Target, a bacterial glutaredoxin: MAKVVIYTVDYCPYCNKAKKLLKEKCIEFEDHDITANETEGRKQLGEMLGIEGRVSVPQIIINGKHIGGYTDLKALDESGKLDELFNSPTN

Starting nanobody binder, numbered sequentially along its chain: EVQLQASGGGLVQPGGSLRLSCAASGITSSILKTSWYRQAPGKQREVVATIYVTGRLKYQDSVEGRFTISRDMAKNTVYLQMNSLKPEDTAVYFCNAIIFTGGFEDYWGQGTQVTVSS

The two are predicted to dock like this:
């Protein structure tokens, strides 16, 4: 099964929208909530993504591939590609 | 219990090659990144190469082009291929992983000695 990791802060509306979308699709995910050490968390994300300066949340990774934020996840869902990752049986 | 096992060090002549391995066990959450550090006598530990969960790579300037970091996700093992070794590469090499377990936590392997000498 595909592995979903999402980096979030608890006050972020788009983070909550992304988690809601995943829950509605019955997709399991790891919520890496960085609220308690947000400055360090955003620094780690910037290094991971190669972004100088402030990095946004949420950041979504599926099977090690960086998807982007909520807008990118929503686009993946609307194209049907999100369902394809999780609804295909593996023999 | 997360454990990192570094291996592959040894004695080699200048211009030679070594491959270091960092095998991870006890992993219950995603690894954000794995890095190789080195520490020469009397110097501070310094980062040499990093591989992120996304596959992004980063190298210290002095080793770029000579060292290659890679991973085998099936074995939970990260490698450092060291080519064109120089005496200044002599150090104890350590692997480090950053794992999210409710916060970002560092895990360190035991060091493996690399000695480059005639």
């Amino acid at each position: 099964m595909a592995k979903v990791v999402i980096y979030t802060v608890d006050y972020c509306p788009y983070c909550n929208k992304a988690k809601k979308l995943l829950k509605e699709k019955c997709i399991e995910f790891e919520d890496h909530d960085i609220t308690a050490n947000e400055t360090e968390g955003r620094k780690q994300l910037g290094e991971m993504l190669g972004i100088e300066g402030r990095v946004s949340v949420p950041q979504i990774i599926i099977n090690g591939k960086h998807i982007g934020g909520y807008t990118d996840l929503k686009a993946l869902d609307e194209s049907g590609k999100l369902d394809e990752l999780f609804n295909s049986p593996t023999n | 219990e997360v454990q990192l096992q570094a291996s592959g060090g040894g004695l080699v002549q200048p211009g030679g090659s070594l491959r270091l391995s960092c095998a991870a066990s006890g992993i219950t959450s995603s690894i954000l990144k794995t890095s190789w550090y080195r520490q020469a006598p009397g110097k501070q530990r310094e980062v040499v190469a990093t591989i992120y969960v996304t596959g992004r790579l980063k190298y210290q300037d002095s080793v770029e082009g000579r060292f290659t970091i890679s991973r085998d996700m099936a074995k939970n093992t990260v490698y450092l291929q060291m080519n064109s070794l120089k005496p200044e590469d002599t150090a104890v090499y350590f692997c480090n992983a950053i794992i999210f377990t409710g916060g970002f936590e560092d895990y360190w392997g035991q060091g493996t000695q690399v000695t480059v000498s005639s």

All structures and outcomes described here were predicted by computation, and none was measured.

## Design 1: positions 53 and 98

The first design changed the binder's valine 53 to isoleucine and isoleucine 98 to glycine. Val53 had grazed target Met48, Ile61 and Gly64, while Ile98 had no lasting contact. Predicted binding was essentially unchanged, so the starting nanobody remained the parent sequence.

In a shifted pose, Ile53 rested against target Ile61, Gly64 and His66, but binder Ser30 lost its hydrogen bonds to target Lys3 and Glu30. Gains and losses may have cancelled.

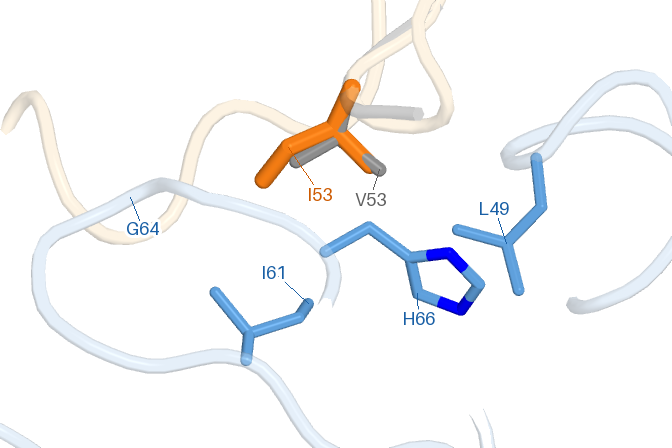
Valine 53 to isoleucine, overlaid in the new pose, with the old side chain gray, the new one orange, and target Leu49, Ile61, Gly64 and His66 blue. Dashes in these pictures mark polar contacts in a single prediction; some don't hold up in repeat predictions, and the text doesn't count them.

## Design 2: positions 33 and 52

Lysine 33 to tyrosine was paired with tyrosine 52 to glycine. Lys33 had formed a hydrogen bond with target Gln44 and a salt bridge with Glu47, and Tyr52 had lain against target Glu47 and Met48. The pair was predicted to weaken binding greatly.

No reliable binding arrangement emerged. Removing both a complementary charge and a ring around target Glu47 may have left too little to anchor the binder.

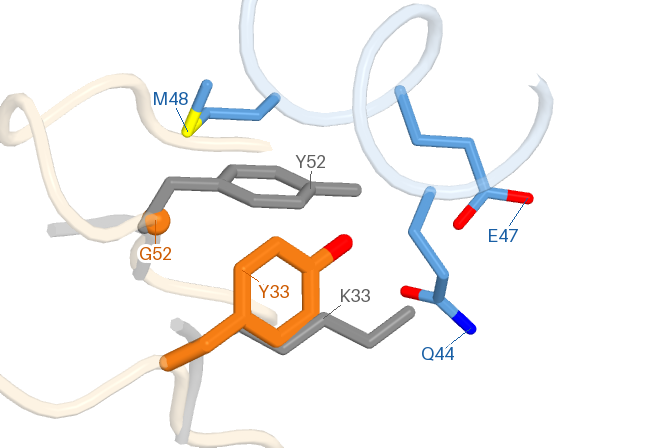
Lysine 33 to tyrosine and tyrosine 52 to glycine, overlaid on the parent's pose, with target Gln44, Glu47 and Met48.

## Design 3: position 56

The only swap was arginine 56 to tyrosine. Arg56 had hydrogen-bonded to the target backbone at Glu47 and leaned on Gly50. Predicted binding was weaker.

Tyr56 kept the Gly50 contact, while binder Tyr52 took over the backbone bond and binder Ser30 lost its bond to target Glu30. A rigid ring probably reached backbone oxygens less easily than arginine's long, flexible side chain.

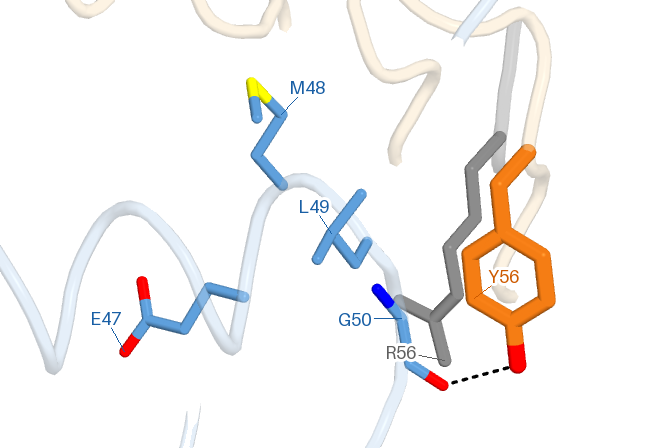
Arginine 56 to tyrosine beside target Glu47, Met48, Leu49 and Gly50.

## Design 4: position 53

Valine 53 to isoleucine was tried alone, replacing a side chain that only skimmed target Met48, Ile61 and Gly64. The swap was predicted to be helpful, and this design became the parent sequence.

Ile53 settled against target Val5, Met48 and Ile61. Its extra carbon probably filled this hydrophobic patch between helix and sheet more completely. In design 1, the accompanying Gly98 had apparently masked the benefit.

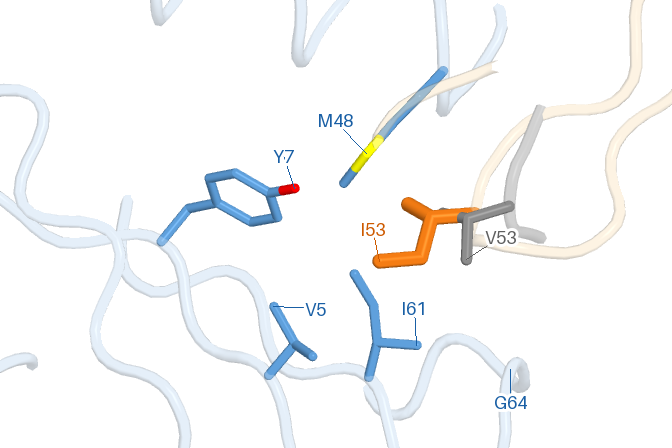
Valine 53 to isoleucine among target Val5, Tyr7, Met48, Ile61 and Gly64.

## Design 5: positions 29 and 56

This design combined serine 29 to proline with arginine 56 to proline. Ser29 had hydrogen-bonded to target His32, and Arg56 to the backbone of target Glu47 while lying along Leu49 and Gly50. Predicted binding was far weaker.

The binder could not be placed with confidence. Proline lacks a hydrogen-bond donor and restricts the backbone, so either swap could have distorted its loop.

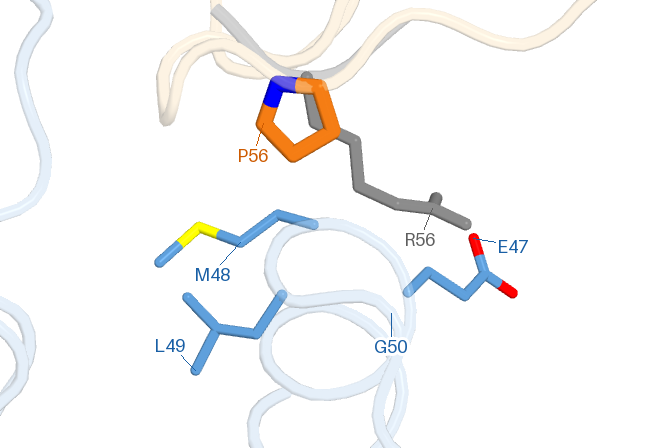
Arginine 56 to proline, overlaid on the parent's pose, with target Glu47 through Gly50.

## Design 6: position 30

Serine 30 to asparagine altered a residue that had hydrogen-bonded to target Lys3 and Glu30. It was predicted to be very harmful.

Asn30 kept the side-chain and backbone bonds to Glu30 and touched target Val5, but the Lys3 bond disappeared. The small hydroxyl may have fitted between two charged partners in a way the longer amide could not.

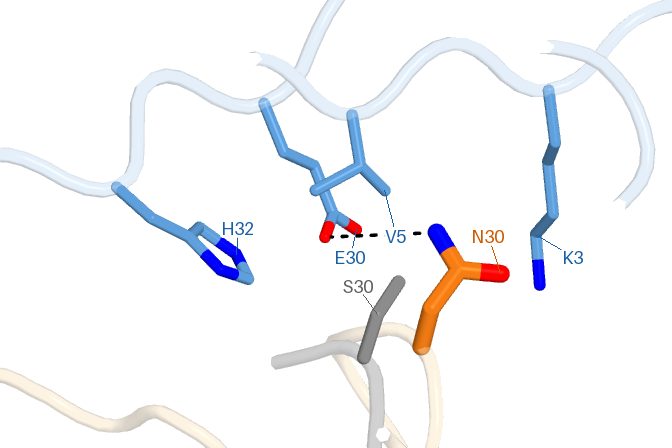
Serine 30 to asparagine near target Lys3, Val5, Glu30 and His32.

## Design 7: positions 29 and 56

Serine 29 to lysine came with arginine 56 to leucine. The old residues had hydrogen-bonded to the target's His32 and Glu47 backbone, respectively. Together the swaps were predicted to weaken binding.

Lys29 merely brushed target Glu30, and Leu56 sat loosely beside target Glu47 through Gly50. Losing both hydrogen bonds was a plausible cause, though the share of each swap was unresolved.

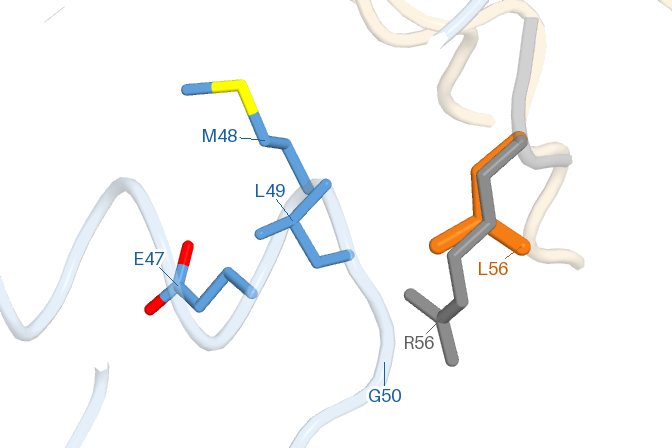
Arginine 56 to leucine alongside target Glu47 through Gly50.

## Design 8: positions 56 and 100

The swaps were arginine 56 to lysine and phenylalanine 100 to glycine. Arg56 had engaged target Glu47, Leu49 and Gly50, and Phe100 had covered target His32, Asp33 and Ile34. Predicted binding was weaker than for the parent sequence.

Lys56 bonded to the target's Gly50 backbone and formed a salt bridge with Glu52. However, Gly100 made little contact, the pose moved, and binder Ser29 and Ser30 lost hydrogen bonds. The new charge pair apparently could not compensate.

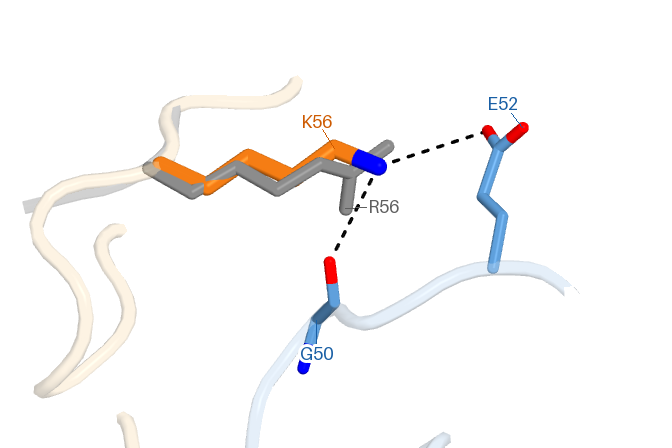
Arginine 56 to lysine, overlaid in the new pose, with target Gly50 and Glu52.

## Design 9: positions 58 and 101

Lysine 58 to tyrosine and threonine 101 to glycine changed two residues without persistent target contacts. The combination was predicted to be very harmful.

Neither replacement engaged the target, yet binder Ile53 lost contact with target Val5, as did binder Phe100 with target Ile34. The contacts did not explain so large an effect, although glycine may have loosened the CDR3 loop.

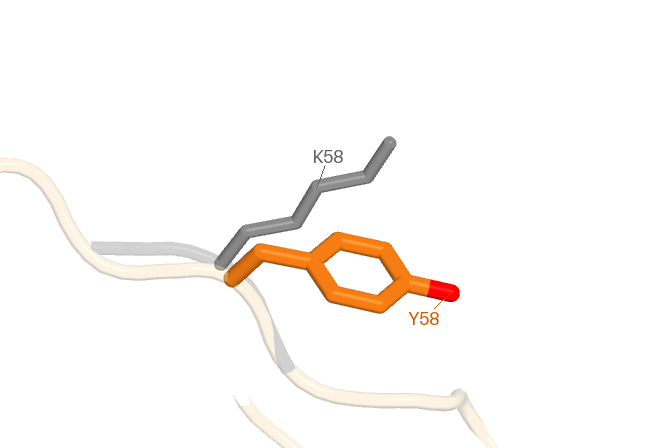
Lysine 58 to tyrosine, with no target residue near enough to draw.

## Design 10: positions 53 and 100

Isoleucine 53 to valine was combined with phenylalanine 100 to tyrosine. Ile53 had contacted target Val5, Met48 and Ile61, and Phe100 target His32 through Ile34. Predicted binding became much weaker.

There was no dependable pose to inspect. Undoing the swap from design 4 probably accounted for some of the loss, leaving the effect of the tyrosine hydroxyl uncertain.

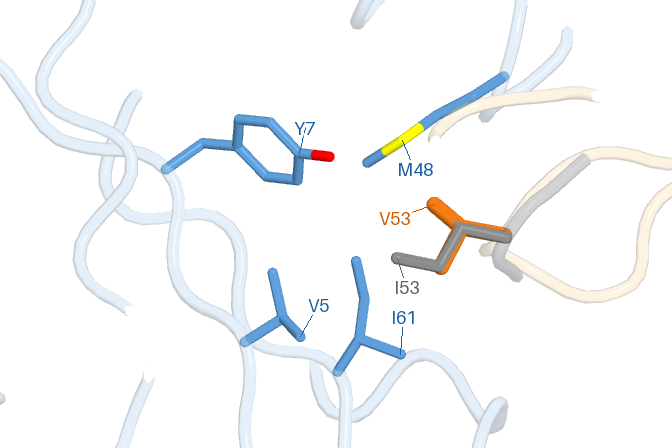
Isoleucine 53 to valine, overlaid on the parent's pose, with target Val5, Tyr7, Met48 and Ile61.

## Design 11: positions 55 and 102

Glycine 55 to aspartate and glycine 102 to serine added side chains where the binder had lightly touched target Gly64 and Asn37, respectively. They were predicted to weaken binding sharply.

The binder's placement was uncertain, so contacts offered no explanation. One possibility was that the turn at position 55 needed glycine's backbone freedom.

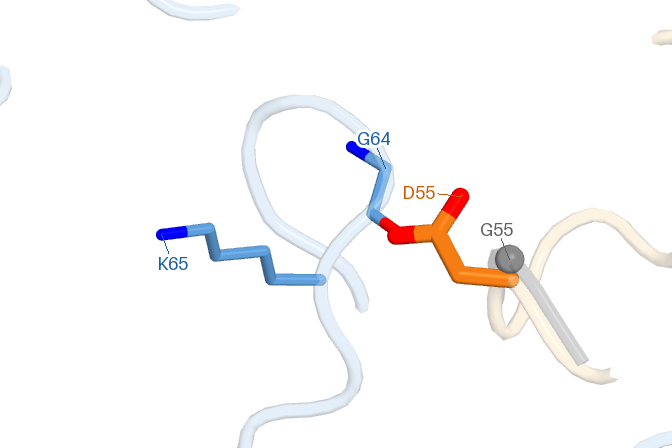
Glycine 55 to aspartate, overlaid on the parent's pose, with target Gly64 and Lys65.

## Design 12: position 52

Tyrosine 52 to lysine replaced the ring that had rested on target Glu47 and Met48. On its own, this swap was predicted to be very harmful.

No trustworthy complex formed in the prediction. Although lysine could in principle pair with Glu47, the site seemed to depend more on tyrosine's broad, flat surface.

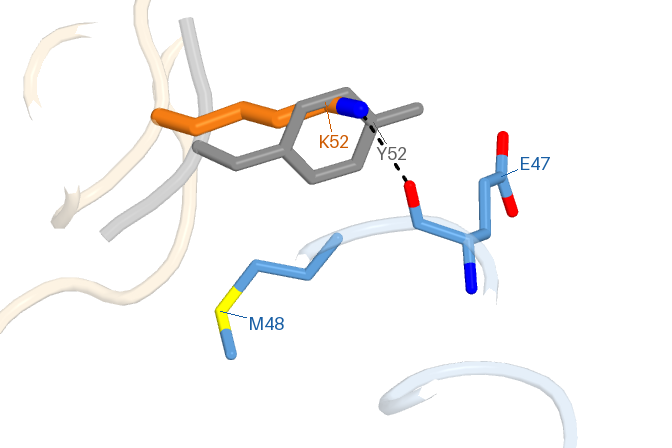
Tyrosine 52 to lysine beside target Glu47 and Met48.

## Design 13: positions 52 and 100

This design joined tyrosine 52 to tryptophan with phenylalanine 100 to threonine. The first ring had covered target Glu47 and Met48, the second target His32 through Ile34. Predicted binding was far weaker.

The binder adopted a different pose, with Trp52 bonding to the target's Glu47 backbone and spanning Met48 through Gly50, and Thr100 bonding to target Tyr7. Added bulk at one site, a missing ring at the other, or both may have undone the original fit.

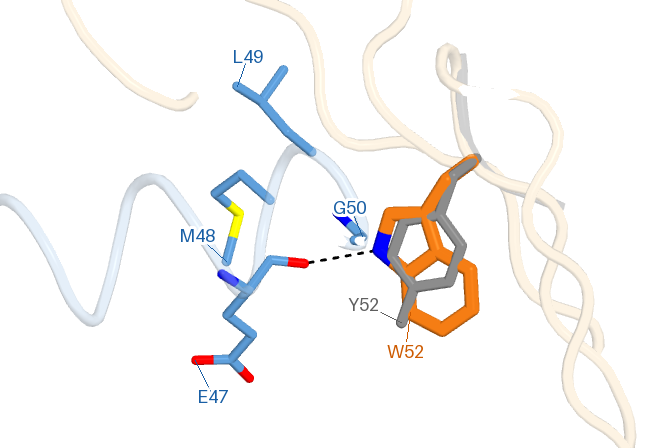
Tyrosine 52 to tryptophan, overlaid in the new pose, with target Glu47 through Gly50.

## Design 14: positions 54 and 102

Threonine 54 to valine was paired with glycine 102 to valine. Thr54 had touched target Met48, Ile61 and His66 and hydrogen-bonded to the Met48 backbone, while Gly102 had grazed target Asn37. The pair was predicted to strengthen binding, and both swaps entered the parent sequence.

Val54 kept the same neighbours without the hydrogen bond, and Val102 gained a backbone hydrogen bond with Asn37. Binder Phe100 traded its packing against target His32 and Asp33 for Asn37 and Gly41. The gain could have come from a better hydrophobic match at 54, a resettled CDR3, or both.

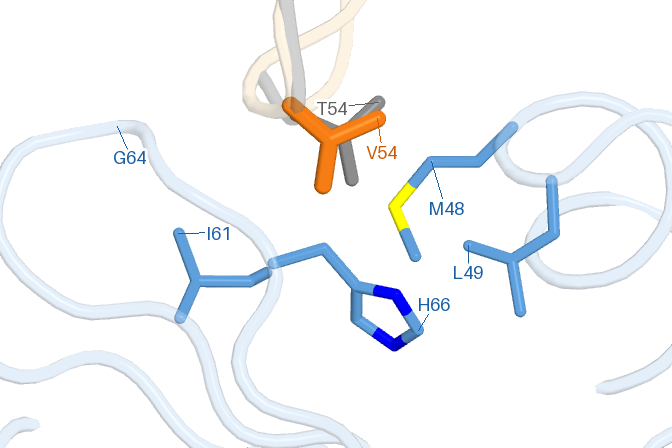
Threonine 54 to valine among target Met48, Leu49, Ile61, Gly64 and His66.

## Design 15: positions 58 and 98

The swaps were lysine 58 to glutamate and isoleucine 98 to leucine, and neither old residue had touched the target consistently. Predicted binding was stronger, making this design the parent sequence.

Leu98 reached target Gln44, perhaps because leucine branches farther from the backbone, and binder Arg56 gained a bond to the target's Met48 backbone. Glu58 made no lasting contact, but an effect of its reversed charge could not be excluded.

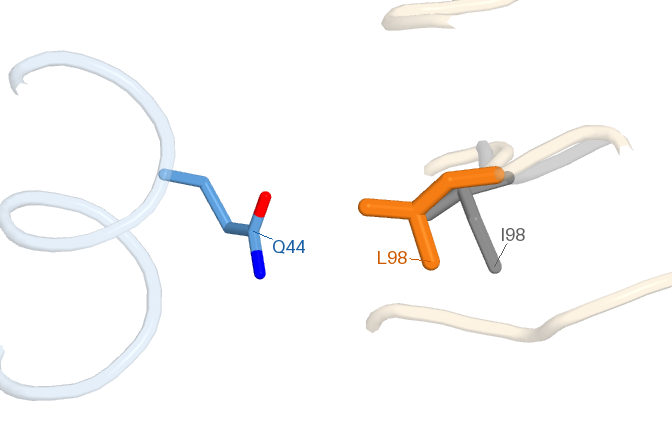
Isoleucine 98 to leucine next to target Gln44.

## Design 16: positions 54 and 102

Valine 54 to threonine came with valine 102 to aspartate. Val54 had sat against target Met48, Ile61 and His66, while Val102 only brushed target Asn37 in this parent sequence. The swaps were predicted to be very harmful.

Thr54 regained its bond to the Met48 backbone but left His66, and binder Arg56 lost its own Met48 bond. Asp102 found no stable partner. Added polarity at the hydrophobic patch, or a negative charge in the loop near target Glu40, may have been responsible.

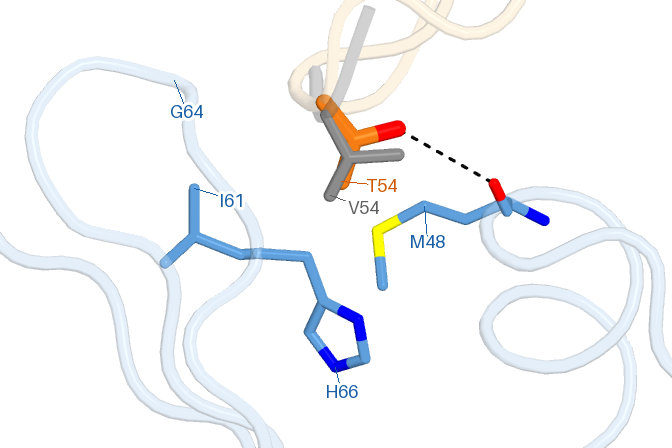
Valine 54 to threonine near target Met48, Ile61, Gly64 and His66.

## Design 17: positions 98 and 100

Leucine 98 to aspartate was combined with phenylalanine 100 to tyrosine. Leu98 had contacted target Gln44, and Phe100 target His32, Asp33, Ile34 and Asn37. Much weaker predicted binding followed.

Asp98 lost hold of the target. Tyr100 kept His32 and bonded to the Asp33 backbone, but gave up Ile34 and Asn37. One added hydrogen bond probably did not repay the packing lost at both positions.

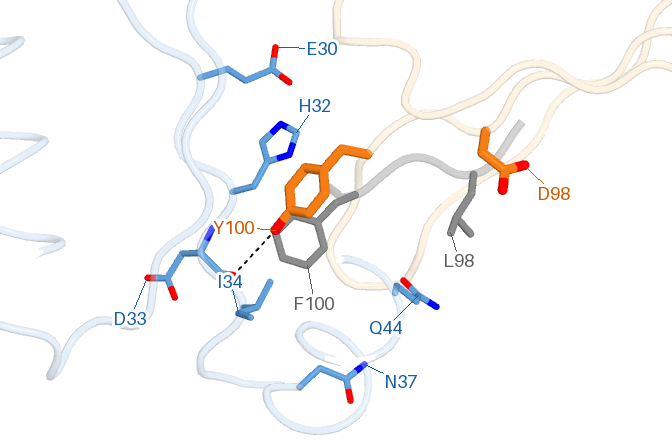
Phenylalanine 100 to tyrosine and leucine 98 to aspartate, with target His32, Asp33, Ile34, Asn37 and Gln44.

## Design 18: position 52

Tyrosine 52 to isoleucine put a branched side chain where the ring had met target Glu47 and Met48. It was predicted to weaken binding substantially.

Ile52 touched only Met48, and binder Lys33 lost its salt bridge to Glu47. Hydrophobicity alone seemed insufficient, perhaps because the ring also helped hold that charge pair in place.

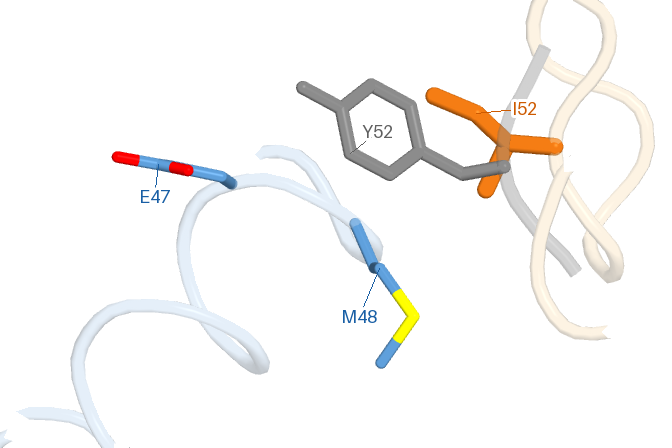
Tyrosine 52 to isoleucine beside target Glu47 and Met48.

## The resulting design and the target's preferences

Design 15 was the best overall: EVQLQASGGGLVQPGGSLRLSCAASGITSSILKTSWYRQAPGKQREVVATIYIVGRLEYQDSVEGRFTISRDMAKNTVYLQMNSLKPEDTAVYFCNALIFTVGFEDYWGQGTQVTVSS

It carried valine 53 to isoleucine, threonine 54 to valine, lysine 58 to glutamate, isoleucine 98 to leucine and glycine 102 to valine. Its interface was confidently modelled, and its predicted binding was far stronger than the starting nanobody's.

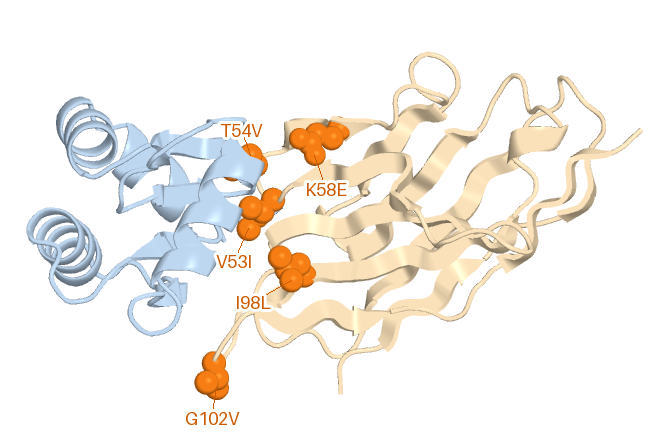
The whole final complex, with the target pale blue, the binder pale orange and side chains that differ from the start as orange spheres.

The predictions favored a hydrophobic centre around target Met48, built from binder Leu32, Tyr52, Ile53 and Val54. Branched aliphatic side chains suited 53 and 54, which also met target Ile61, whereas position 52 preferred tyrosine to lysine or isoleucine. In CDR3, the favored design placed Leu98 on target Gln44 and the rings of Phe100 and Phe104 over target Ile34 and Asn37. Binder Leu32 and Phe104 were never varied, and Val54, Glu58, Leu98, Phe100 and Val102 were tested only in paired swaps.

Around that centre, the predictions favored specific polar side chains: a small serine at 30 for target Lys3 and Glu30, a positive lysine at 33 for target Glu47, and a long arginine at 56 for the target backbone at Glu47 and Met48. They disfavored every design that replaced Tyr52, Arg56 or Phe100, or introduced proline or aspartate into the binding loops, even when new hydrogen bonds or a salt bridge appeared.